The starting design is a 78-residue minibinder that sits against acylphosphatase using its first helix, two strands and nearby loops.

Target sequence: MVRVRAHVFFHGRVQGVFFRDFVRRRARLLGVTGWIRNLPDGRVEAVMEGERERIQELISMAVHEHPYARVTKVDVEWSEATGEFDGFSIVG

Starting binder sequence: MPDPYMLEIIKRTMEFMEENGLDVDDYDSHMEEVEDPDSPDATIRAYLKPRSPSIDAYKFILYFSKKTGELKEIKIKV

The predicted pose of the binder on its target:
């Protein structure tokens, strides 16, 4: 019921392997809104809003179920949801 | 068919990169589902683009059938 916000950084081999496409698809299935982008330093950055359990499930899928990504570390910062997103987009 | 073929499309595209010696570190990748009401064969496109204009490498677009997940066409651009 309560929606939260996660600001997430994925480290490792996470670019060039369709990682953002994988996360976007799973986010839409889980009702998680927000965005995801590649960073110039090789990380992937995302902002996710939704139910905490759905966001945790999304991150777990990204780390464990992508066949070509190798996530070595995930940084997550939790905060209150703003409600500003109505979908999940790749923004860079 | 957003989901039943996504992992197969990723796999086939990554195999294409390996078969052609394309370095993951030199390429950016993304997918696009193309909707065209005038075309009965809606497609999913996997794009492979050099990360920088200074990388002298080809750009590739792999076209997959939305209905079957089969690779139908590869376009190569400079």
């Amino acid at each position: 019921m309560v929606r939260v916000r996660a600001h997430v950084f994925f480290h490792g081999r996470v670019q060039g392997v369709f990682f953002r496409d994988f996360v976007r698809r799973r986010a839409r299935l889980l009702g998680v809104t927000g965005w995801i982008r590649n960073l110039p330093d090789g990380r992937v950055e995302a902002v996710m809003e939704g139910e905490r359990e759905r966001i945790q499930e999304l991150i777990s899928m990204a780390v464990h179920e992508h066949p070509y990504a190798r996530v070595t570390k995930v940084d997550v910062e939790w905060s209150e949801a703003t409600g500003e997103f109505d979908g999940f987009s790749i923004v860079g | 068919m957003p989901d039943p073929y996504m992992l197969e499309i990723i796999k086939r595209t990554m195999e294409f990169m390996e078969e052609n010696g394309l370095d993951v570190d030199d390429y950016d990748s993304h997918m696009e589902e193309v909707e065209d009401p005038d075309s009965p064969d809606a497609t999913i496109r996997a794009y492979l683009k050099p990360r920088s204009p200074s990388i002298d490498a080809y750009k590739f677009i792999l076209y997959f059938s939305k209905k079957t997940g089969e690779l139908k066409e590869i376009k190569i651009k400079v």

The binder surrounds target loop residue F18 with I10, T13, M14, S29, M31, A46 and L48. Its first strand hydrogen-bonds to the target, while its D3 and D28 form salt bridges with target arginines. All structures here are models, and every effect on binding comes from a calculation rather than an experiment. Each variant is built on the running best, and its mutations are kept only if it comes out ahead.

T13V/M14F changes two helix residues: T13 rests on target F18, and M14 on target V17, F18 and Y68. The variant underperforms the start by a wide margin in silico. It yields no reliable bound arrangement, so its contacts cannot be read. A rigid ring may fit poorly where flexible methionine lay, but the two mutations are not separated here.

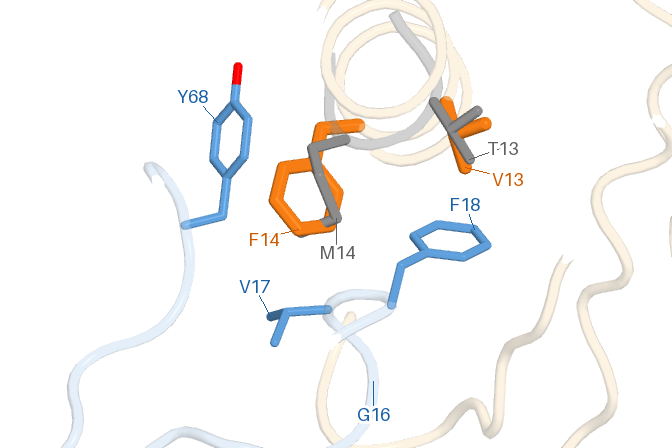
M14F and T13V beside target V17, F18 and Y68, with old side chains in gray, new ones in orange and target residues in blue. Here and below, any dashes link polar atoms that lie close in one sampled model; the discussion ignores those that don't recur across predictions.

T13V/V24P/D41Y alters the threonine on target F18, a loop valine against target G16, and a strand aspartate with no lasting target contact. It comes out ahead in the prediction and becomes the running best. V13 and P24 keep those partners, Y41 stays off the interface, and binder K11 loosens from target Y68. Proline may steady the loop, though no single mutation can take the credit. The presence of T13V here suggests that M14F was the earlier problem.

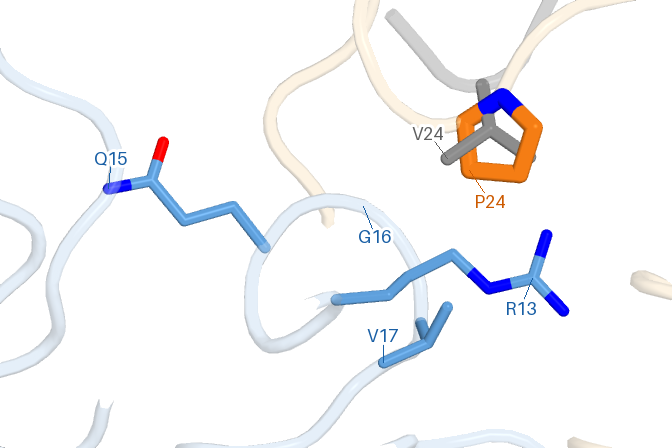
V24P beside target R13, Q15, G16 and V17.

P2S/D56G replaces two loop residues, of which P2 grazes target R25 and D56 has no regular partner on the target. This variant underperforms in silico. S2 and G56 are just as peripheral, but binder D28 loses its hydrogen bond to target N38, and binder S29 loses its contact with target G16 and its bond to the F18 backbone. More flexible loops may unsettle the binding strand indirectly.

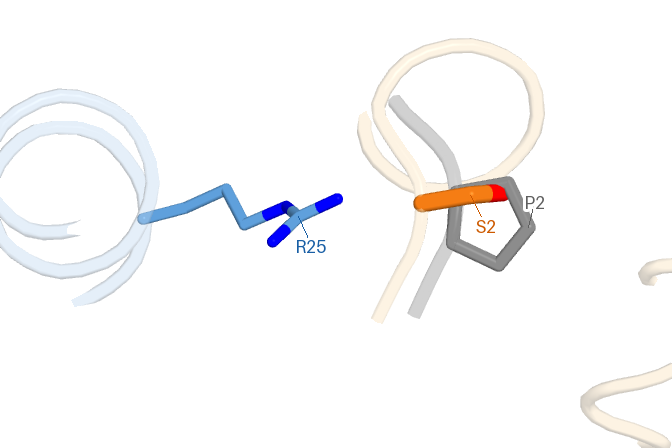
P2S beside target R25.

P2S/P4E/Y5D again replaces the proline near target R25, along with two helix residues outside the interface. It is predicted to destabilize the complex greatly. None of the new side chains engages the target firmly. Some packing is gained elsewhere, but binder I10 leaves target H66, and binder S29 again loses its bond to the target F18 backbone. A disturbed start to the helix is a possible cause.

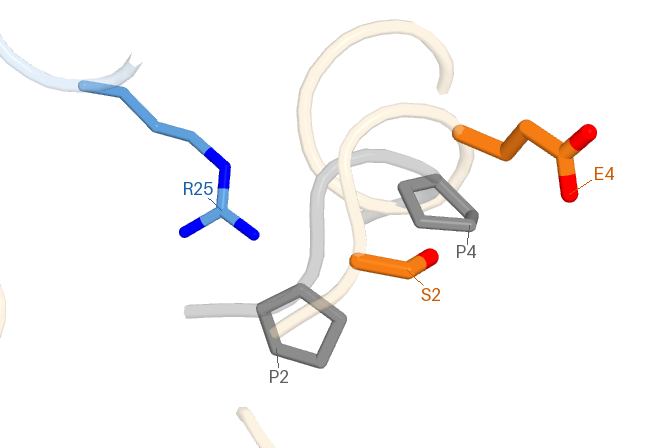
P2S and P4E near target R25.

I9V/P40D changes a helix residue and a loop residue, neither in sustained contact with the target. The variant outperforms the running best in silico, and both mutations are carried forward. V9 and D40 also stay off the interface, while binder M14 gains contact with target F18 and binder L7 parts from target P67. These shifts do not clearly explain the gain.

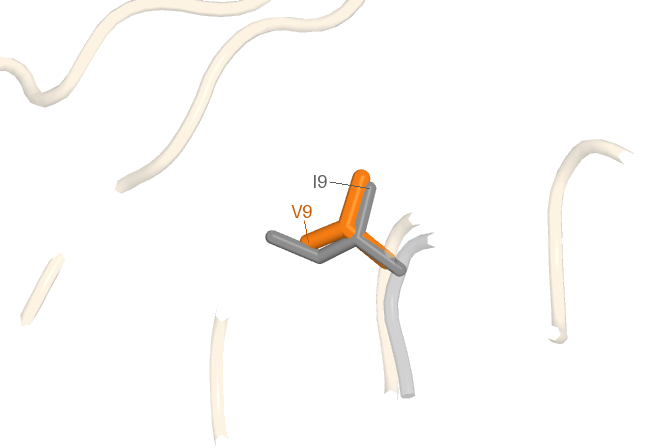
I9V, with no target residue near enough to draw.

M31R/R51N replaces the strand methionine lying against target F18 and D21 and the arginine that hydrogen-bonds to target Q15. It comes out far behind in the prediction. R31 preserves the methionine's contacts, including the backbone bond to D21, but N51 does not hold Q15, and binder M14 slips off F18. The lost hydrogen bond and a charge beside the hydrophobic cluster could each contribute.

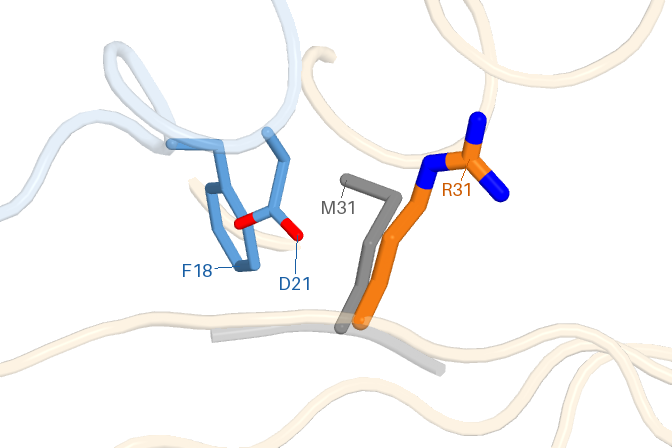
M31R beside target F18 and D21.

K11I/M14W changes a lysine that skims target Y68 and the methionine spanning target V17, F18 and Y68. The pair is predicted to destabilize the complex. I11 now rests on Y68, while W14 reaches target R13, V17 and Y68 but misses F18. Together with the M14F variant, this suggests that aromatic rings suit the position less well than a bendable chain.

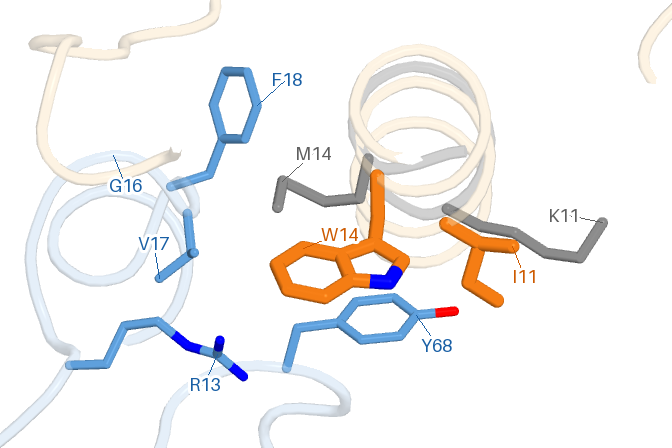
M14W and K11I beside target R13, V17, F18 and Y68.

D3G/P24L replaces the aspartate paired with target R26 and the proline that, in the running best, lies along target R13, G16 and V17. The prediction puts this variant behind. G3 cannot form the salt bridge, L24 loses G16, and binder L48 comes off target F18. Either the missing charge or a poorer loop fit could be responsible.

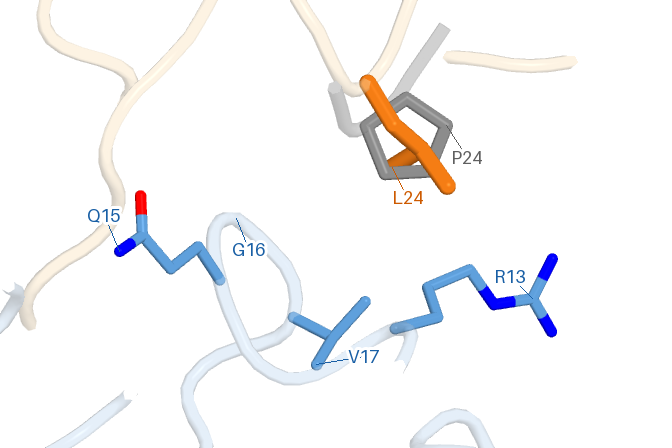
P24L beside target R13, Q15, G16 and V17.

P2D/P24T/H30K changes the same proline and two marginal residues, P2 near target R25 and H30 near target F18 and D21. It performs about level with the running best in silico and is not kept. Binder D2 and D3 both gain salt bridges to R25, T24 holds target G16 and V17 but not R13, and K30 stays marginal. The added charge pairs may be worth little at an exposed edge, or may be offset by the other changes.

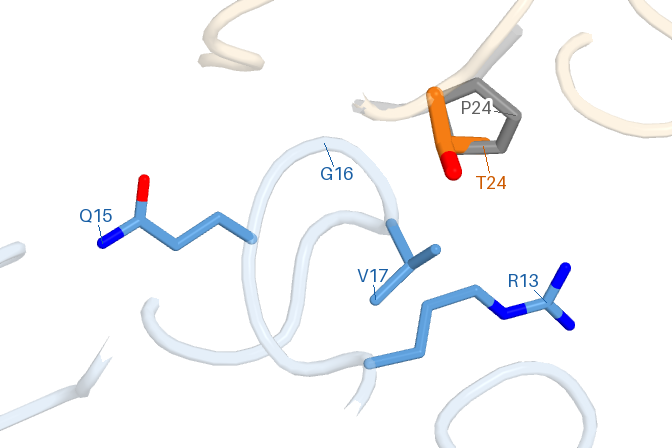
P24T beside target R13, Q15, G16 and V17.

D3W/E15Y/M31A alters the partner of target R26, a glutamate brushing target Y68, and the methionine on target F18 and D21. It underperforms heavily in silico. W3 lies against target F22, R25 and R26 without a salt bridge, and Y15 finds no stable partner. A31 keeps F18 and the backbone bond but no longer packs against D21. The tryptophan's extra surface apparently cannot make up for the losses.

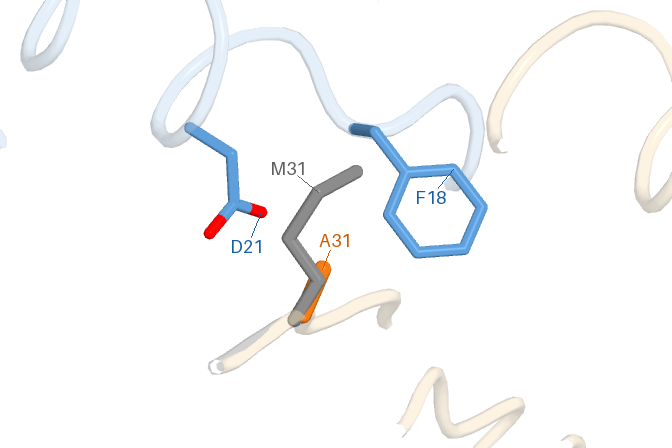
M31A beside target F18 and D21.

S29V/M31E changes that methionine again, plus the serine that touches target G16 and F18 and hydrogen-bonds to the backbone of V17 and F18. A large destabilization of the complex is predicted. V29 still sits on the loop but has no hydroxyl for those bonds. E31 gains a salt bridge with target R25 yet lies close to the negative target D21. Unsatisfied backbone groups and charge repulsion are both plausible costs.

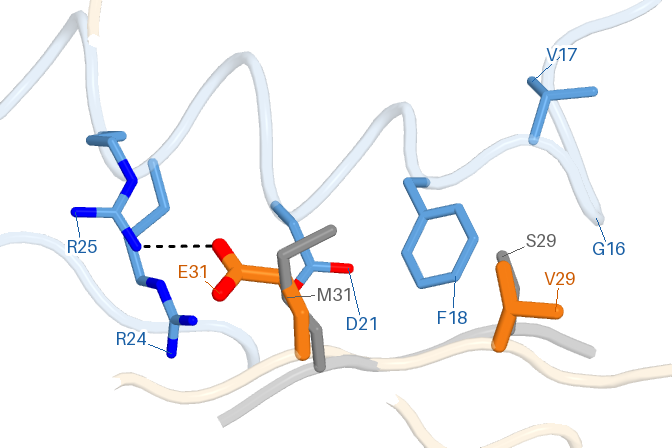
S29V and M31E beside target V17, F18, D21 and R25.

A46L/R51P replaces a small strand residue facing target F18 and the arginine bonded to target Q15. In the prediction it falls far behind. L46 still touches F18, but P51 loses Q15, and binder D28 and S29 lose target N38 and G16, respectively. Leucine may crowd the pocket and shift the first strand, although the arginine's removal could matter as much.

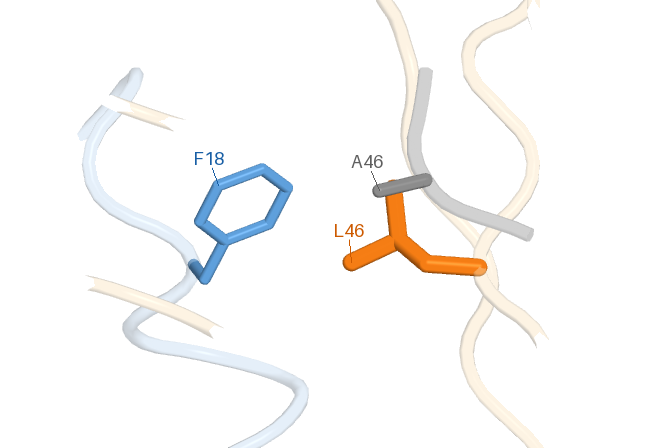
A46L beside target F18.

M6F/V13T/P24F changes the methionine on target F22 and R25, the valine on target F18, and the proline on target R13, G16 and V17. The running best outperforms it by a large margin in silico. F6 adds target D21 while binder L7 loses F22, and T13 keeps F18. F24, like L24, loses G16, which suggests that bulky residues cannot nestle against this glycine as valine, proline and threonine do.

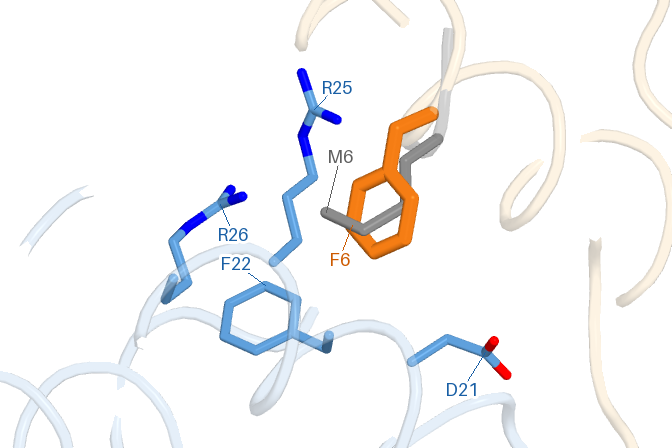
M6F beside target D21, F22, R25 and R26.

M6A/A46G/R51L alters the methionine on target F22 and R25, the alanine on target F18, and the arginine on target Q15. It is predicted to destabilize the complex severely. A6 retains only R25, and G46 and L51 disengage. Binder E33 pairs with R25 and binder F60 reaches F18, seemingly without compensating. All three replacements of binder R51 lose Q15 and accompany large drops, though none is tested alone.

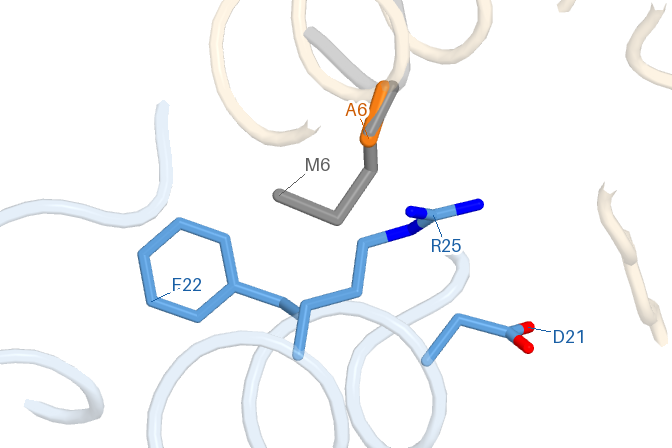
M6A beside target D21, F22 and R25.

D3K/S29M replaces the aspartate paired with target R26 and the serine bonded to the backbone of target V17 and F18. This variant comes out far behind in the prediction. K3 forfeits the salt bridge and brings positive charge toward the target's arginines. M29 lies on the loop without serine's side-chain bonds, as V29 did, supporting the inference that hydrophobic contact cannot substitute for the hydroxyl.

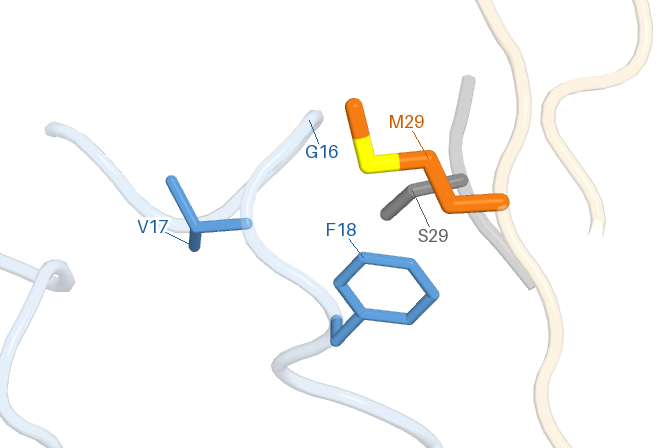
S29M beside target G16, V17 and F18.

D25N/L48R changes a loop aspartate that forms a salt bridge with target R13 and a strand leucine against target F18. It underperforms sharply in silico. Neutral N25 lets go of R13. R48 keeps F18 and hydrogen-bonds to the target G16 backbone, but binder M14 loses F18 and binder P24 loses G16. The broken salt bridge and a charge within the hydrophobic cluster are both likely penalties.

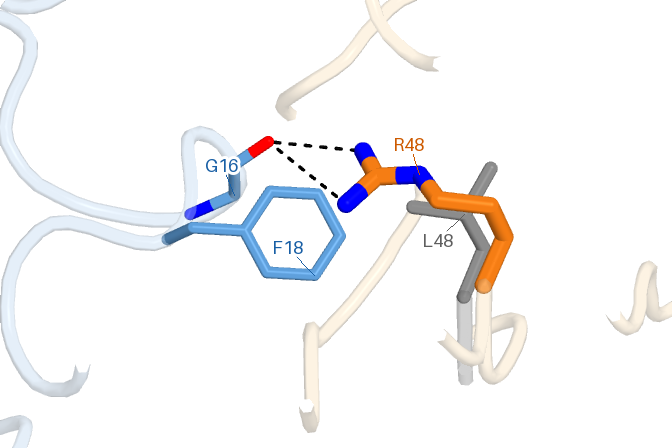
L48R beside target G16 and F18.

The overall best design carries I9V/T13V/V24P/P40D/D41Y. It far outperforms the start in silico, and its interface is predicted with confidence.

Final binder sequence: MPDPYMLEVIKRVMEFMEENGLDPDDYDSHMEEVEDPDSDYATIRAYLKPRSPSIDAYKFILYFSKKTGELKEIKIKV

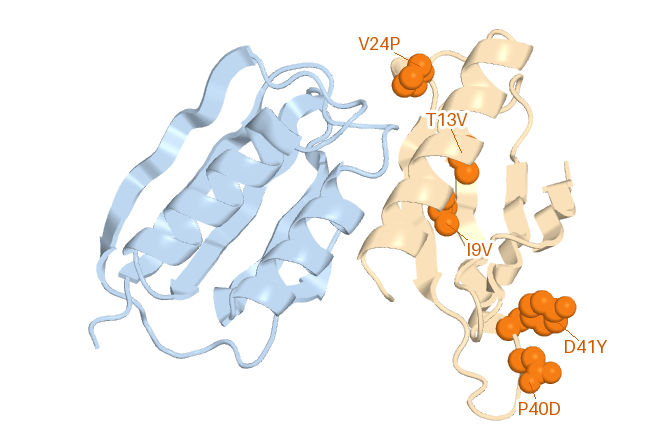
The final complex, with the target in pale blue, the binder in pale orange and the side chains that differ from the start as orange spheres.

The predictions favor a binder that encloses target F18 in nonpolar side chains: I10, V13 and L48, flexible methionines at 14 and 31, and a small alanine at 46. Binder M6 and L7 extend this surface to target F22, and a compact residue such as proline at 24 fits against target G16. The favored polar anchors are binder S29 for the target's loop backbone, binder R51 for target Q15, and aspartates at 3, 25 and 28 for target R26, R13 and R20, respectively.

Because the mutations come in groups, preferences at single positions remain inferences. With that limit, the predictions favor avoiding aromatic rings at binder position 14, bulk at 24 or 46, charges at 31 or 48, and truncation of the residues around target F18. They also favor keeping established hydrogen bonds and salt bridges over trading them for more hydrophobic surface.